Nanobody Design Against an SCP2 Domain-Containing Protein

The target is an SCP2 domain-containing protein from Candidatus Lokiarchaeota archaeon: MEESEKQNLREMFYNTLDDLLKEKKRHPKFNKKLESLNVNVNLTLENIGDYEIIFKNGDYEILENERAEDAKLEITSTFENFFKYSSREINDIVALLTGKLKVKGKRHLFLLLKVGSLLKALPEKEVKNLTS

The starting nanobody, numbered sequentially along its chain, is: QVQLVESGGGLVQAGGSLRLSCAASGITVSSYVMAWYRQDPGKQRALVARILRNGIIDYDDSVKGRFTISRDNAKNTVHLQMNSLKPEDTAVYYCNAKGKIALDEYWGQGTQVTVSS

Every structure and binding effect described here is a computed prediction, and none has been measured.

Trial 1. Problem: The binder's Leu103, in CDR3, has no consistent contact with the target. How does Leu103Pro affect the predicted favourability of binding?

Solution: It goes up, and this variant becomes the current lead. Proline only grazes target Gln7, but the binder's Ile101 now reaches target Tyr14, and its Ala102 backbone hydrogen-bonds to target Glu64. Proline's rigidity may hold the loop in a helpful shape.

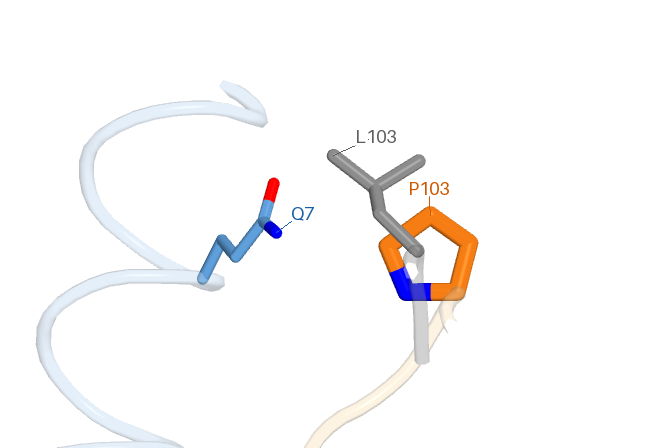
Leu103Pro beside target Gln7, with the old side chain gray, the new one orange and target residues blue. The close-ups each come from a single predicted structure, whose polar contacts are dashed; the discussion ignores those that don't recur across predictions.

Trial 2. Problem: The binder's Ile56, in CDR2, rests against target Lys56. What change in predicted affinity follows Ile56Thr?

Solution: Predicted affinity holds about steady, and the current lead stays. Threonine keeps that contact, suggesting that a smaller, more polar side chain suffices here.

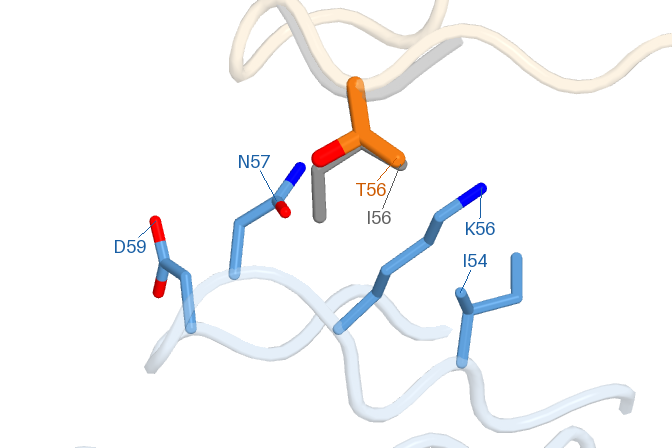
Ile56Thr with target Ile54, Lys56, Asn57 and Asp59.

Trial 3. Problem: The binder's Ala102 touches target Asn65 and hydrogen-bonds through its backbone to target Glu64. Should we prioritize Ala102His?

Solution: Yes, predicted binding rises, and we carry the swap forward. Histidine keeps both contacts, lies against target Arg10 and Glu64, and adds hydrogen bonds to target Glu64 and, through its backbone, Gln7. The polar ring probably bridges the target's helix and strand where alanine is too short.

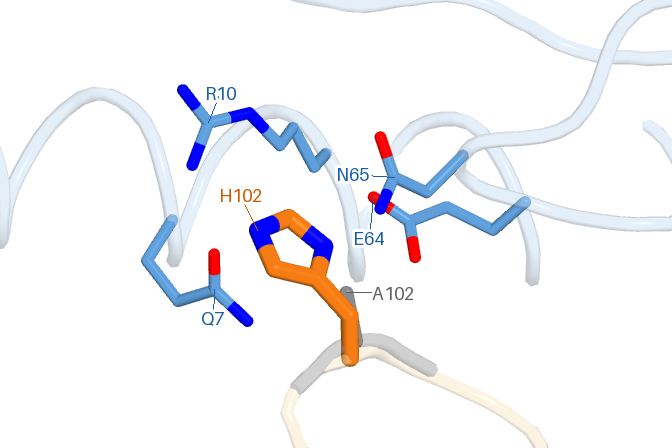
Ala102His with target Gln7, Arg10, Glu64 and Asn65.

Trial 4. Problem: The binder's Arg53, in CDR2, forms a salt bridge with target Glu61 and hydrogen-bonds to target Tyr14 and the Ile62 backbone. Should Arg53Asn be avoided?

Solution: Yes, predicted binding drops. Asparagine holds no lasting contact, presumably lacking the reach and charge. The binder's Lys100 pairs with target Glu61 instead, which does not make up the loss.

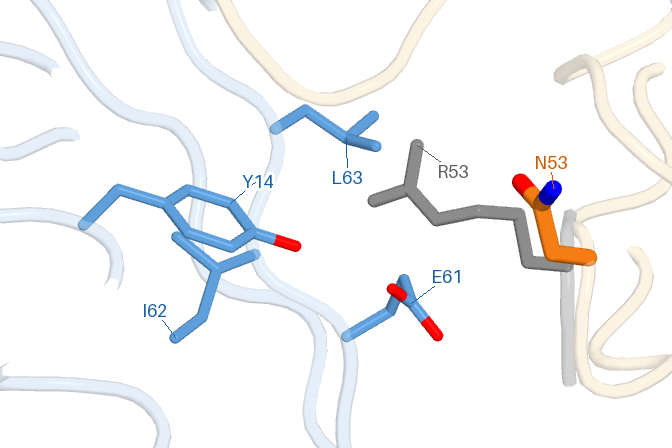
Arg53Asn with target Tyr14, Glu61, Ile62 and Leu63.

Trial 5. Problem: The binder's Lys100, in CDR3, lies against target Tyr14 and hydrogen-bonds to target Asn15. What does Lys100Met do to the predicted favourability of binding?

Solution: It goes down sharply. Methionine still touches target Tyr14 and gains a backbone hydrogen bond with target Glu64, but the Asn15 bond disappears, as do bonds from the binder's Arg53, Asn54 and His102. Lysine's positive charge may matter on this acidic surface.

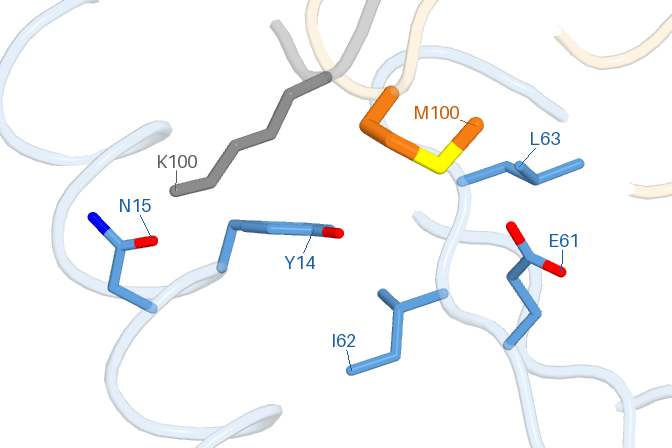
Lys100Met with target Tyr14, Asn15, Glu61, Ile62 and Leu63.

Trial 6. Problem: The binder's Ile101 sits against target Glu11, Tyr14 and Glu64. How does predicted affinity respond to Ile101Phe?

Solution: Predicted affinity rises, giving a new current lead. Phenylalanine meets the same three residues, so the contacts alone do not explain the gain. Its broad ring may cover the tyrosine and the glutamates' carbon chains more fully.

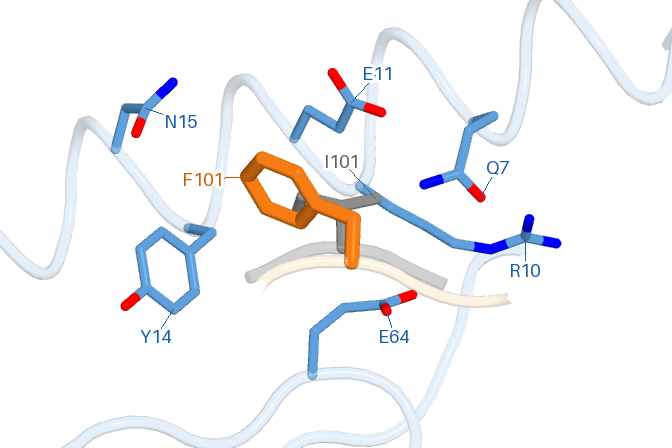
Ile101Phe with target Glu11, Tyr14, Glu64 and their neighbours.

Trial 7. Problem: The binder's Phe101 now spans target Glu11, Tyr14 and Glu64. Does Phe101Thr deserve priority among the binders we make?

Solution: No, predicted binding falls steeply. Threonine reaches only target Glu64, and the binder's His102 loses its contact with target Arg10 and a hydrogen bond to Glu64. Nonpolar bulk here probably supports the neighbouring residue too.

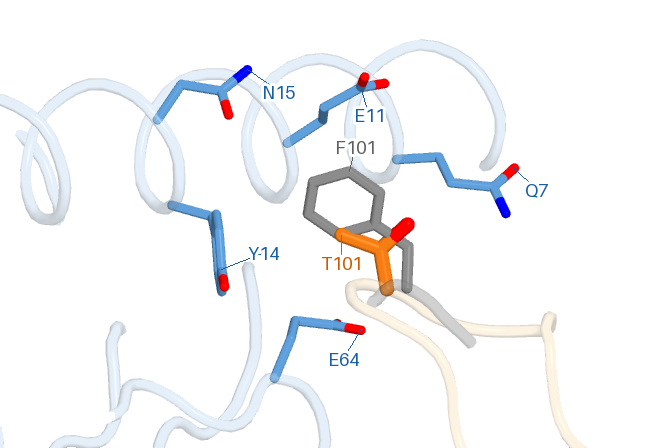
Phe101Thr with target Glu11, Tyr14, Glu64 and their neighbours.

Trial 8. Problem: The binder's Phe101 has two target glutamates and a tyrosine as partners. Should we avoid Phe101Asp?

Solution: Yes, predicted binding drops a long way. Aspartate gives up all three packing contacts and puts a negative charge near target Glu11, likely adding repulsion to the loss.

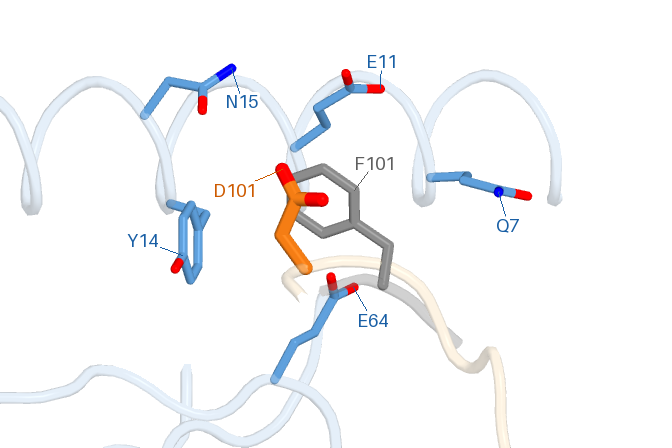
Phe101Asp with target Glu11, Tyr14, Glu64 and their neighbours.

Trial 9. Problem: The binder's Arg50, in CDR2, forms a salt bridge with target Glu52. How is the computed favourability of binding affected by Arg50Glu?

Solution: It goes far down. The nanobody can no longer be placed reliably, so we cannot read new contacts. Reversing the charge plausibly turns attraction into repulsion.

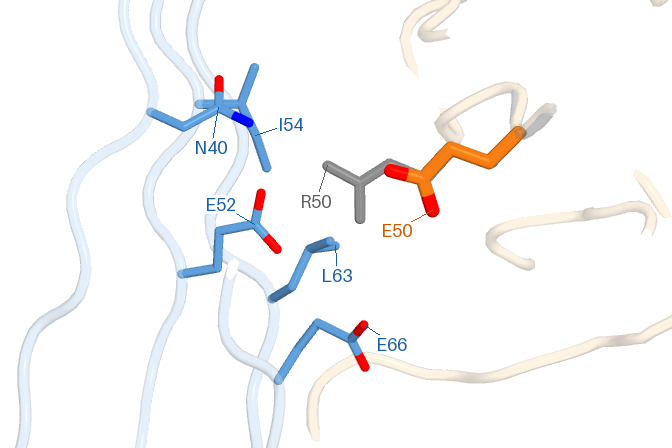
Arg50Glu laid onto the earlier design's pose, with target Glu52, Ile54, Leu63 and Glu66.

Trial 10. Problem: The binder's Val33, in CDR1, just brushes target Glu61 and Leu63. What happens to predicted affinity with Val33Asp?

Solution: Predicted affinity falls heavily, and no convincing complex emerges. An acid would probably sit badly between a glutamate and a nonpolar leucine, so even a light contact can restrict our choices.

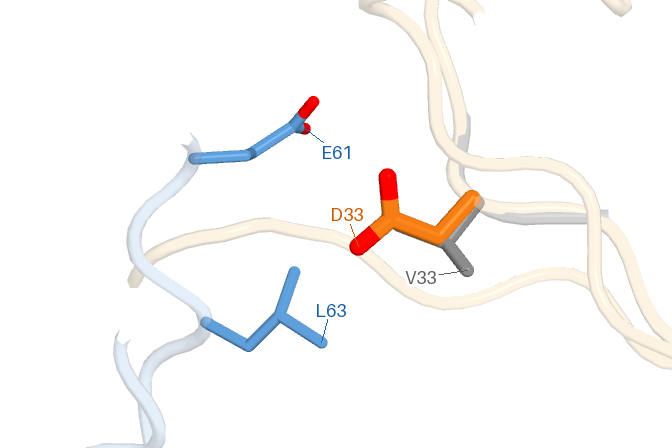
Val33Asp laid onto the earlier design's pose, with target Glu61 and Leu63.

Trial 11. Problem: The binder's Arg53 still links target Tyr14, Glu61 and Ile62. Should we prioritize Arg53Leu?

Solution: No, predicted binding falls. Leucine keeps the packing and backbone hydrogen bond with target Glu61, but loses the salt bridge and the bonds to target Tyr14 and Ile62. As with asparagine, the missing piece seems to be arginine's long, charged tip.

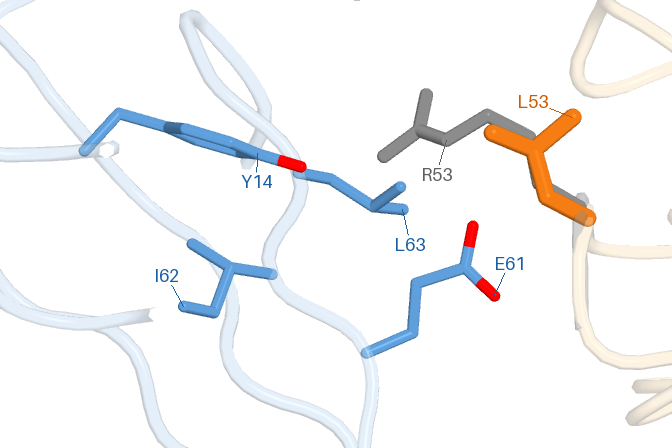
Arg53Leu with target Tyr14, Glu61, Ile62 and Leu63.

Trial 12. Problem: The binder's Phe101 covers target Glu11 and Tyr14 on the helix and Glu64 on the strand. Is Phe101Ala a swap to avoid?

Solution: Yes, predicted binding drops severely. Alanine keeps none of these contacts, and the binder's Arg53 and Lys98 each lose a hydrogen bond to the target backbone. With no charge introduced, lost bulk is the likely cause.

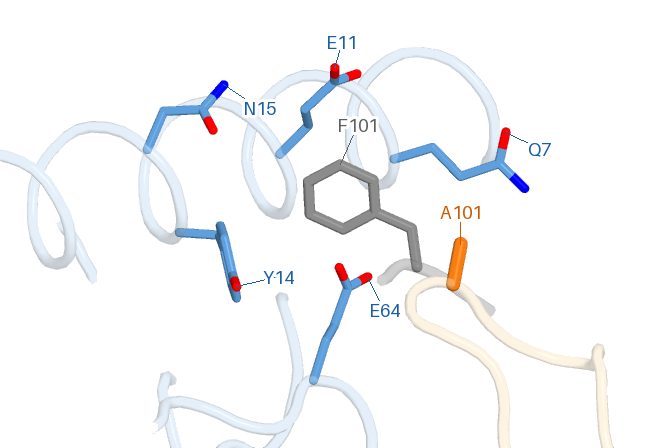
Phe101Ala with target Glu11, Tyr14, Glu64 and their neighbours.

Trial 13. Problem: The binder's Phe101 presents a bare ring to target Glu11, Tyr14 and Glu64. How does Phe101Tyr affect the predicted favourability of binding?

Solution: It goes down, though less than with the small residues. Tyrosine keeps target Glu11 and Tyr14 and hydrogen-bonds to target Asn15, but leaves Glu64. The binder's His102 also loses its side-chain hold on target Arg10 and Glu64. Accommodating the hydroxyl may shift the loop.

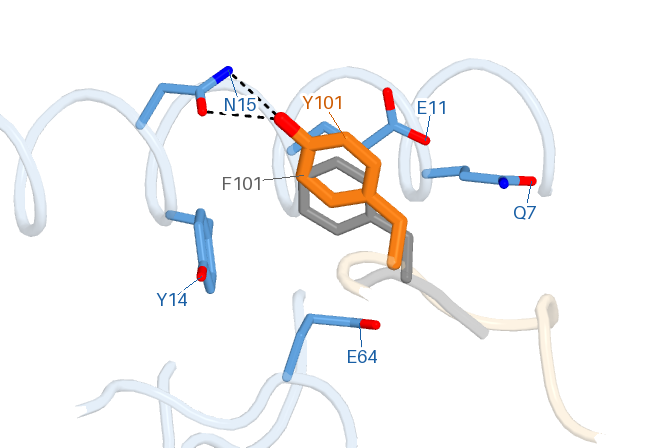
Phe101Tyr with target Glu11, Tyr14, Asn15 and Glu64.

Trial 14. Problem: The binder's Lys98, in CDR3, forms a salt bridge with target Glu66 and hydrogen-bonds to the target's Asn65 backbone. What change in predicted affinity results from Lys98Phe?

Solution: Predicted affinity falls sharply, and the binding arrangement becomes uncertain. Phenylalanine can supply neither interaction, and its bulk may fit poorly against this polar target loop.

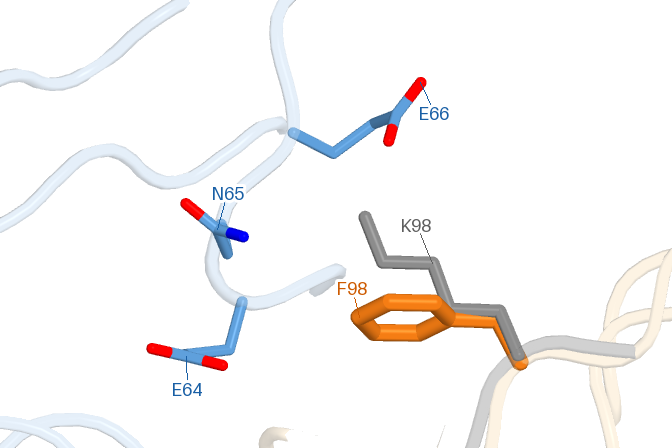
Lys98Phe laid onto the earlier design's pose, with target Glu64, Asn65 and Glu66.

Trial 15. Problem: In the current lead, the binder's Ile56 touches target Ile54, Lys56 and Asp59. Should Ile56Leu take priority?

Solution: There is no particular reason, as predicted binding is about unchanged, so isoleucine stays. Leucine trades target Ile54 for Asn57 and keeps the other two, apparently an even exchange.

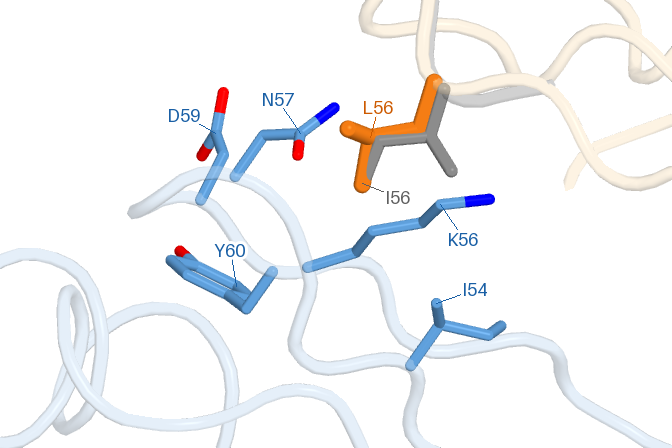
Ile56Leu with target Ile54, Lys56, Asn57 and Asp59.

Trial 16. Problem: The binder's Ile56 meets the same three residues, while its neighbours Ile57 and Asp58 also engage target Lys56. Should Ile56Tyr be avoided?

Solution: Yes, predicted binding drops. Tyrosine touches target Ile54 and hydrogen-bonds to target Lys56, but that lysine loses its bond to the binder's Ile57 backbone and its salt bridge with the binder's Asp58. The large ring probably disturbs an arrangement that smaller residues preserve.

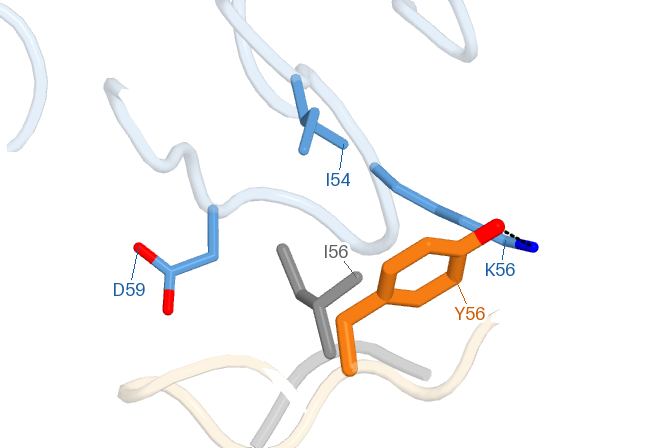
Ile56Tyr with target Ile54, Lys56 and Asp59.

The best design carries Ile101Phe+Ala102His+Leu103Pro. It is predicted to bind far better than the start, with a confidently modelled interface, and its sequence is: QVQLVESGGGLVQAGGSLRLSCAASGITVSSYVMAWYRQDPGKQRALVARILRNGIIDYDDSVKGRFTISRDNAKNTVHLQMNSLKPEDTAVYYCNAKGKFHPDEYWGQGTQVTVSS

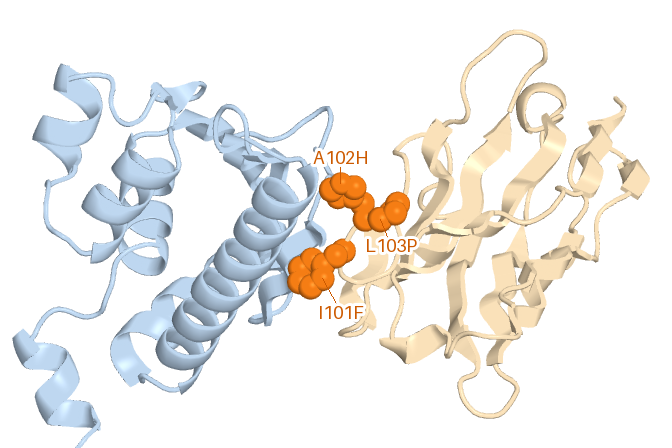
The final complex, with the target pale blue, the binder pale orange and the side chains that differ from the start as orange spheres.

What does this target want from a binder? The predictions favor positive side chains facing its acidic strands and loop: binder Arg50 for target Glu52, Arg53 for Glu61, and Lys98 for Glu66. They also favor keeping binder Lys100 beside target Tyr14.

Where the target's helix meets its strand, they favor a large nonpolar side chain at binder position 101, with phenylalanine the best tried. Next to it they favor histidine at 102, reaching target Arg10 and Glu64, and proline at 103, probably for loop shape. Binder position 56 accepts isoleucine, leucine or threonine, which leave its neighbours' hold on target Lys56 intact.

The predictions argue against acids at binder positions 33, 50 and 101, neutral replacements for the basic residues at 53, 98 and 100, small side chains at 101, and tyrosine at 56 or 101. In both tyrosine swaps, a new hydrogen bond comes with the loss of neighbouring contacts and weaker predicted binding.